The target is cytidine deaminase from Bacillota, an enzyme that converts cytidine to uridine. The sequence used may cover only one domain.

Target sequence: MNKELLIQKSIEALELSYSPYSHFRVGAAILLKDGNIIQGANIENASYGLTMCAERNTVFRTILSGYKTEDMVALALCADADEVPYPCGACRQVLSELFPLDAPIYVHNTRGKILETTVKELLPYIFNKENMD

The binder is a nanobody, numbered sequentially along its chain rather than by an antibody scheme.

Starting sequence: QVQLVETGGGLVQAGGSLRLSCATSGFIFKYYPMGWYRQAPGKERELVASIDVDGDTKYADSVKGRFTISRDNAKNTISLEMNSLKPDDTAVYYCNIYYEYLEGFNNWGQGTQVTVSS

Backbone model:
Amino acid sequence: MNKELLIQKSIEALELSYSPYSHFRVGAAILLKDGNIIQGANIENASYGLTMCAERNTVFRTILSGYKTEDMVALALCADADEVPYPCGACRQVLSELFPLDAPIYVHNTRGKILETTVKELLPYIFNKENMD
Amino acid sequence: QVQLVETGGGLVQAGGSLRLSCATSGFIFKYYPMGWYRQAPGKERELVASIDVDGDTKYADSVKGRFTISRDNAKNTISLEMNSLKPDDTAVYYCNIYYEYLEGFNNWGQGTQVTVSS
């Protein structure tokens, strides 16, 4: 897996952010098994409840591009901020359905912090398809 | 592709000074925390200094007060000003993208040799 390229693409994705209200930019990138990388970023709305986080945008874009969950290898999230951008609860739930539970998620910032996690670690008692039966 | 080119090394007497430079390309430099590393013969590569996008710096204890890291976002370069050099500073010096708990990106340059004679 090309972790360095994935991190680089999540940083480039900061340029895709629409964040005129908070000025808080988050870039995201998903690495696929075929070597392609799909990028996305946060898209704010003046009504903050309508703001779309970077990881959700990117997973949706990946699915709409014709990929399946099993094609996704890793996710990177980058914030231009002092703190690393852990997904919010709603985005963790979206990822639990659409992103592989054990695939690495790199959360990093422009200040030299980077952590690795997974959906499984973020939601240890998740509700998903496998638990519905 | 990330490219890193180190220059400014050389032979210098103990107590002397050198200024290293690192030219970068293949990434949007202003978004990347950067570091200088060094590797002495027979030793592992170690972080010497780092600088983030806000200009906040960190230094290894062995060089604190003697070395200064800086960045120039207009030129896509980082620099290491080395003063009061000691024979123990003899090493090949490398720049790279810096993250805590990572060994840097796998795009290492050739480095620049610094040799401090006693």
């Amino acid at each position: 897996m090309n972790k360095e390229l994935l991190i680089q693409k999540s940083i480039e994705a900061l340029e895709l952010s629409y964040s005129p209200y908070s000025h808080f930019r988050v870039g995201a990138a998903i690495l696929l098994k075929d070597g392609n990388i799909i990028q996305g970023a946060n898209i704010e709305n003046a009504s903050y409840g309508l703001t779309m986080c970077a990881e959700r945008n990117t997973v949706f874009r990946t699915i709409l591009s014709g990929y399946k969950t099993e094609d996704m290898v890793a996710l990177a999230l980058c914030a231009d901020a002092d703190e690393v951008p852990y997904p919010c609860g709603a985005c963790r739930q979206v990822l639990s359905e659409l992103f592989p539970l054990d695939a690495p998620i790199y959360v990093h910032n422009t200040r030299g912090k980077i952590l690795e996690t997974t959906v499984k670690e973020l939601l240890p008692y998740i509700f998903n398809k496998e638990n519905m039966d | 592709q990330v490219q890193l080119v180190e220059t400014g090394g050389g032979l210098v007497q103990a107590g002397g000074s050198l200024r290293l430079s690192c030219a970068t390309s293949g990434f949007i430099f202003k978004y990347y925390p950067m570091g200088w590393y060094r590797q002495a013969p027979g030793k592992e590569r170690e972080l010497v200094a780092s600088i983030d996008v806000d200009g906040d710096t960190k230094y290894a204890d062995s060089v604190k007060g003697r070395f200064t890291i800086s960045r120039d976002n207009a030129k896509n370069t980082i620099s290491l000003e080395m003063n009061s050099l000691k024979p123990d500073d003899t090493a090949v010096y490398y720049c790279n993208i810096y993250y805590e708990y990572l060994e840097g990106f796998n795009n290492w340059g050739q480095g620049t040799q610094v040799t401090v004679s006693s």

The site combines a helical face of the target, running from Lys3 to Glu15, with a strand-and-loop segment from His108 to Ile114 and the loop residues Arg25, Asp80 and Asp82. The nanobody meets it with its three variable loops, CDR1, CDR2 and CDR3. All structures and binding changes here are computed predictions, not laboratory measurements.

## Variant 1: position 31

We begin in CDR1, changing tyrosine 31 to glutamine. The tyrosine lies against the target's Ile11, Leu14, Glu15, Arg25 and Thr110, and hydrogen-bonds to Glu15 and Arg25. This binder is predicted to fall far short of the starting design, which remains the running best. No reliable placement on the target emerges. Glutamine can form hydrogen bonds, but probably cannot replace a broad ring that also covers nonpolar surface.

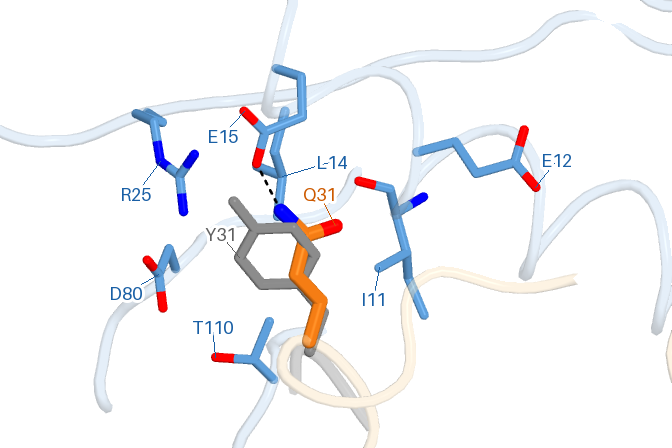
Tyrosine 31 (gray) to glutamine (orange), with target residues in blue, including Ile11, Leu14, Glu15 and Arg25. Throughout, dashed lines are the polar contacts of just the one model drawn; the text follows the consensus of the predictions, so the two can differ.

## Variant 2: position 106

Asparagine 106, in CDR3, only grazes the target's Glu4. When it changes to serine, the modelled interaction is strengthened, and this becomes the running best. Ser106 hydrogen-bonds to Glu4 through both side chain and backbone, plausibly because a short hydroxyl side chain lets the acid come close. That seems to outweigh losing the binder's Gly26 backbone bond to target Gln8 and its Asp54 packing against target Arg111.

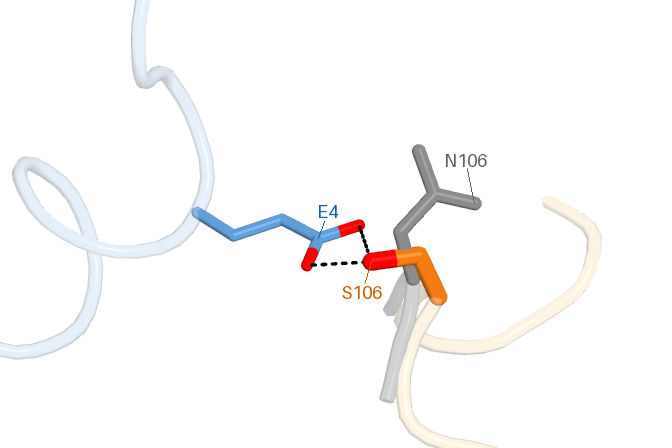
Asparagine 106 to serine, beside the target's Glu4.

## Variant 3: position 52

In CDR2, aspartate 52 rests against the target's Arg111. Changing it to methionine renders the binder less sticky in the prediction, so the change is dropped. Methionine still touches the arginine, a contact that the binder's Asp54 regains and its Val53 loses. The likely cost is the removal of a negative charge beside a positive one.

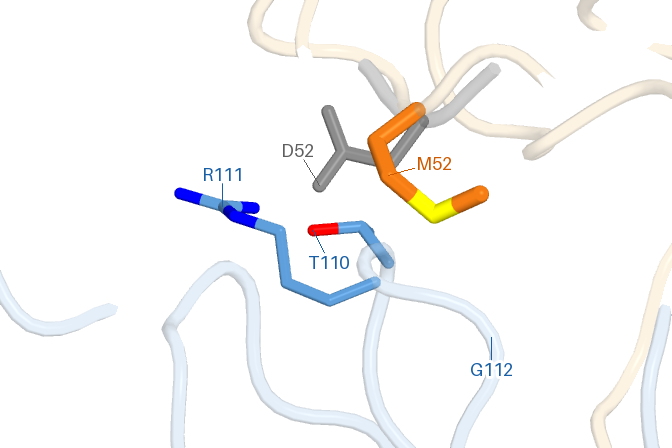
Aspartate 52 to methionine, with the target's Thr110, Arg111 and Gly112.

## Variant 4: position 33

Proline 33 of CDR1 presses against the target's Thr110, Arg111 and Gly112. Carrying alanine instead, the binder is expected to outperform the running best by a wide margin, and it takes over. Alanine barely reaches those residues, so added contact is not the explanation. Perhaps the proline ring crowds the target's loop or constrains the binder's backbone.

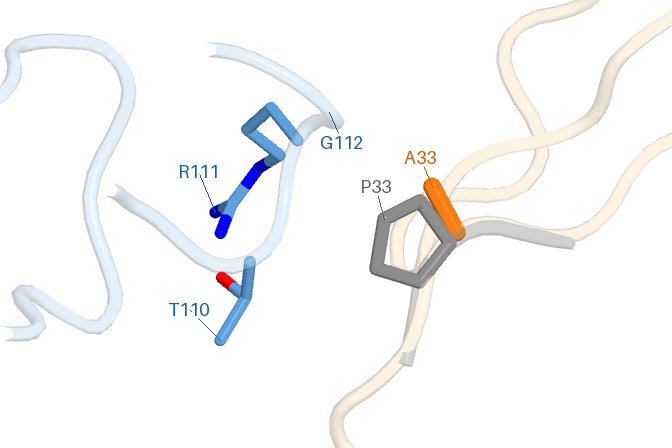
Proline 33 to alanine, facing the target's Thr110, Arg111 and Gly112.

## Variant 5: position 102

Leucine 102, in CDR3, makes a nonpolar contact with the target's Ile114. In the leucine 102 to serine variant, the predicted interaction is roughly preserved, and the running best keeps its leucine. Serine has no lasting contact with the target, which suggests that this piece of packing contributes little.

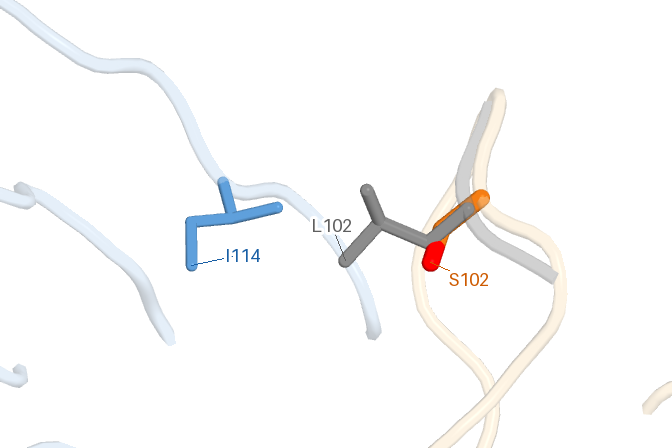
Leucine 102 to serine, near the target's Ile114.

## Variant 6: position 26

Glycine 26 of CDR1 now only brushes the target's Gln8. Changing it to leucine makes the modelled binder far less sticky, and glycine stays. The binder shifts, gaining a backbone hydrogen bond from Leu26 to Gln8 and bonds from its Ile28 and Tyr32 to target Glu12. Meanwhile its Tyr31, Tyr32 and Asp52 lose their packing on target Thr110, Ile11 and Arg111, respectively. Glycine may permit a loop shape that leucine cannot, and the new bonds apparently do not compensate.

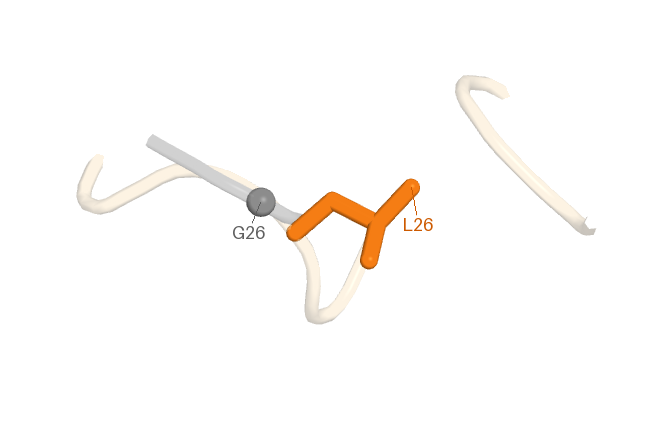
Glycine 26 to leucine, with the old binder laid onto the new pose and no target residue close enough to draw.

## Variant 7: positions 32 and 106

Two changes come together: tyrosine 32 to phenylalanine in CDR1, and serine 106 to aspartate. The tyrosine touches the target's Ile11, and the serine bonds to its Glu4. This binder is predicted to underperform the running best, so neither change is kept.

Phe32 spreads across the target's Gln8, Ile11 and Glu12, and the backbone of binder Ile28 bonds to Glu12, but binder Tyr31 leaves target Thr110. Asp106 retains only the backbone bond to Glu4 and puts one acid beside another. Repulsion is a plausible cause, though we cannot separate the two changes.

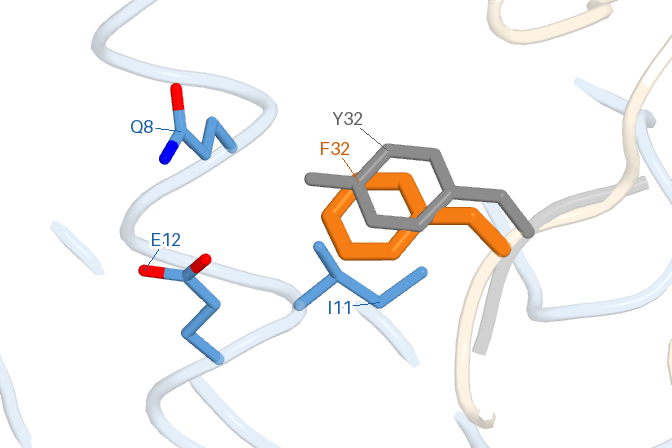
Tyrosine 32 to phenylalanine, with the target's Gln8, Ile11 and Glu12.

## Variant 8: position 32

Here tyrosine 32, the neighbor of target Ile11, changes to leucine alone. The computed interaction is weakened, and tyrosine is retained. Leucine still meets Ile11, and the binder's Tyr31 adds contact with target Asp80, so the contacts do not explain the loss. Both replacements at position 32 lack tyrosine's hydroxyl, which may matter.

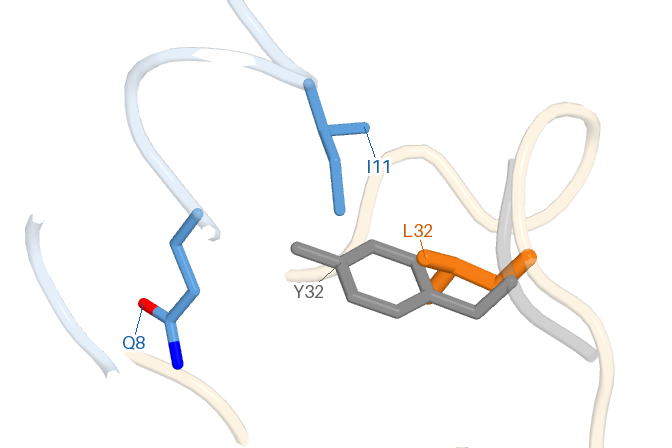
Tyrosine 32 to leucine, with the target's Gln8 and Ile11.

## Variant 9: positions 27 and 52

This variant pairs phenylalanine 27 to alanine, in CDR1, with aspartate 52 to asparagine. The phenylalanine skims the target's Gln8, while the aspartate lies against Arg111. Together the changes leave the binder much less sticky in the model, and both are discarded.

Neither new residue keeps a steady target contact, and the binder moves. Its Tyr31 abandons target Glu15 and bonds to Asp80, while its Lys30 approaches the like-charged target Arg25. Either change could be responsible.

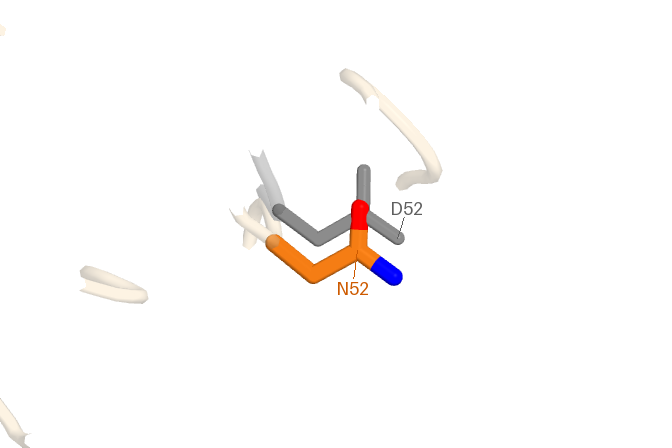
Aspartate 52 to asparagine, with the old binder laid onto the new pose and no target residue within drawing range.

## Variant 10: position 52

Now aspartate 52, beside target Arg111, changes to asparagine by itself. This binder is expected to trail the running best by far and is set aside. Asparagine has nearly the same shape and still touches Arg111, but it is neutral. As with methionine, contact survives while charge is lost, so charge is probably what counts here.

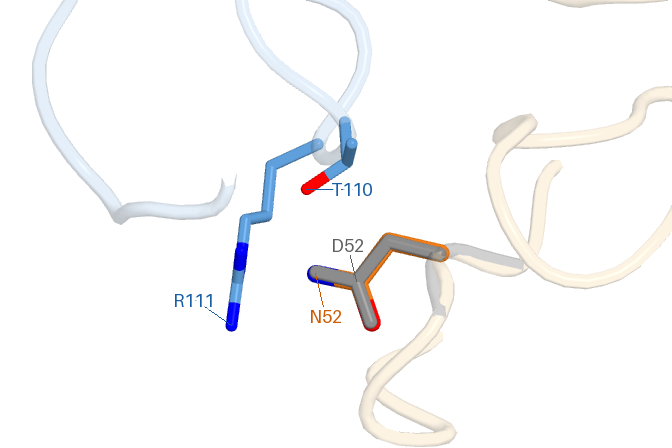
Aspartate 52 to asparagine, with the target's Thr110 and Arg111.

## Variant 11: position 30

Lysine 30 in CDR1 makes only glancing contact with the target's Glu15. In the lysine 30 to asparagine variant, the predicted interaction is greatly weakened, so lysine stays. Asparagine has no stable target contact. So small a contact change hardly explains the drop, but lysine's positive charge may attract the acidic helix without close packing.

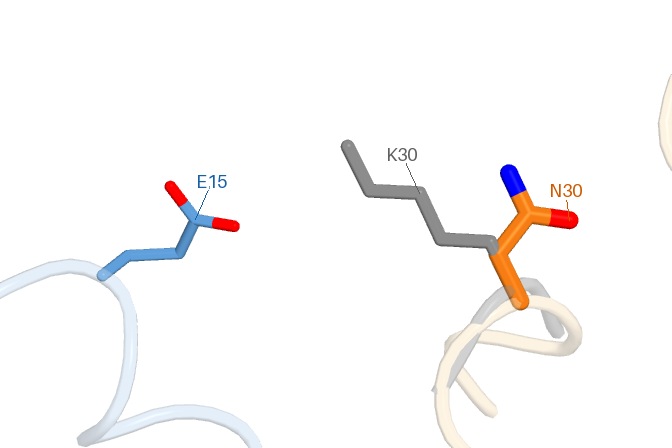
Lysine 30 to asparagine, near the target's Glu15.

## Variant 12: position 27

Phenylalanine 27, at the fringe of target Gln8, changes to glutamine. This renders the modelled binder far less sticky, and the running best stands. Glutamine still grazes Gln8, but the binder shifts much as in variant 9. Its Ile28 slides from target Glu12 to Glu15, its Tyr31 trades Glu15 for Asp80, and its Lys30 nears target Arg25. Since both replacements of Phe27 accompany this shift, the ring probably supports the shape of CDR1.

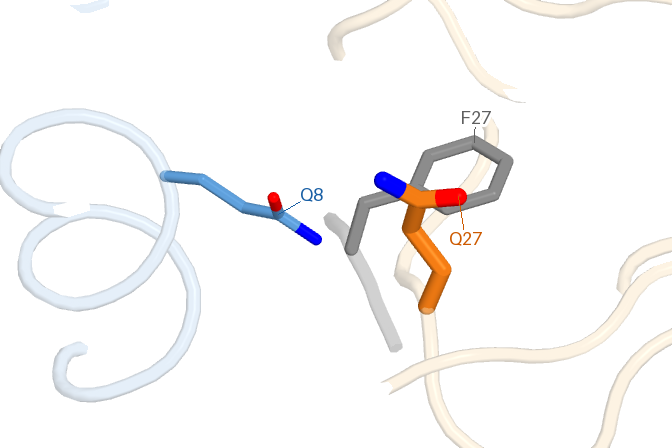
Phenylalanine 27 to glutamine near the target's Gln8, with the old binder laid onto the new pose.

## Variant 13: positions 99 and 107

In CDR3, tyrosine 99 changes to leucine and asparagine 107 to glutamine. The tyrosine contacts the target's Ile7, His108, Gly112, Lys113 and Ile114, with a hydrogen bond to His108, whereas the asparagine scarcely meets Glu4. The binder carrying both is predicted to fall well below the running best, and neither is kept. It finds no dependable pose. Losing a ring that bridges helix and strand is the likelier cause, although neither change is tested alone.

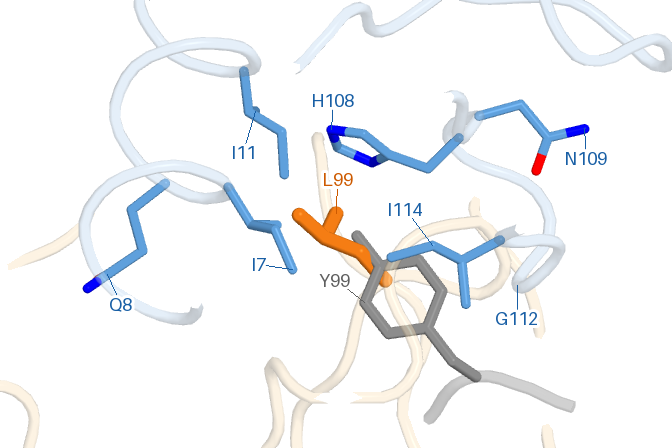
Tyrosine 99 to leucine, with the variant laid onto the earlier design's pose among target residues including Ile7, His108, Gly112 and Ile114.

## Variant 14: positions 53 and 101

Valine 53 changes to proline in CDR2, and tyrosine 101 to glycine in CDR3. The valine sits against the target's Thr110 and Arg111, while the tyrosine has no consistent target contact. The computed interaction is strengthened, and both changes enter the running best. Pro53 touches only Thr110 and Gly101 stays clear of the target, so contacts do not explain the gain. Proline may steady one loop, or glycine may relax the other.

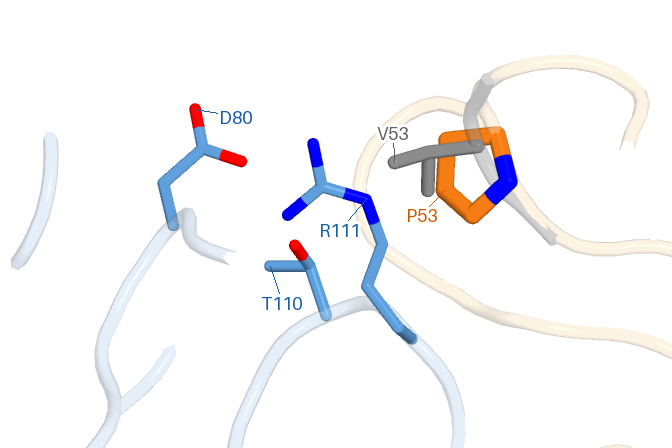
Valine 53 to proline, with the target's Asp80, Thr110 and Arg111.

## Variant 15: position 54

Aspartate 54 of CDR2 forms a salt bridge with the target's Arg111 but lies near its like-charged Asp82. Changing it to glutamate leaves the binder about equally sticky in the prediction, so aspartate remains. Glutamate keeps the bridge, packs against Arg111 and no longer sits close to Asp82, and the binder's Gly26 regains its bond to target Gln8. Either acid seems to serve.

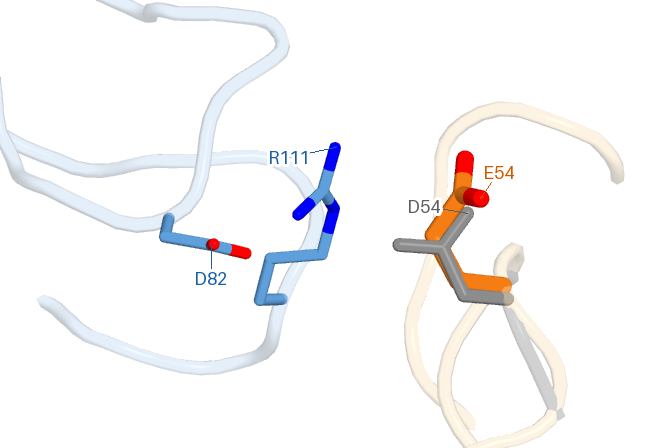
Aspartate 54 to glutamate, with the target's Asp82 and Arg111.

## What the target asks of a binder

The best design overall is variant 14, which carries proline 33 to alanine, valine 53 to proline, tyrosine 101 to glycine and asparagine 106 to serine. Its interface is modelled with confidence, and its predicted binding is far better than the starting design's.

Final sequence: QVQLVETGGGLVQAGGSLRLSCATSGFIFKYYAMGWYRQAPGKERELVASIDPDGDTKYADSVKGRFTISRDNAKNTISLEMNSLKPDDTAVYYCNIYYEGLEGFSNWGQGTQVTVSS

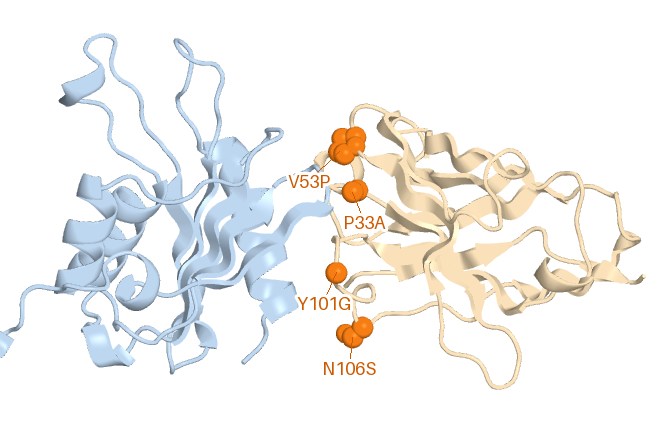
The final complex, with the target pale blue, the binder pale orange and side chains that differ from the start as orange spheres.

The predictions favor an interface built on the binder's Tyr31, spanning target Ile11, Leu14, Glu15 and Arg25, and probably its Tyr99, reaching from target Ile7 to His108 and Ile114. Opposite target Arg111, they favor aspartate at binder position 52, accept either acid at 54, and prefer a small alanine to proline at 33. Target Glu4 is best met by serine at 106. Pro53 and Gly101 are supported only as a pair, while position 102 tolerates serine.

The predictions also favor keeping the binder's Gly26, Phe27, Lys30 and Tyr32, however modest their contacts look. They argue against replacing the central tyrosines, neutralizing position 52, disturbing CDR1's shape and, more tentatively, placing an acid beside target Glu4.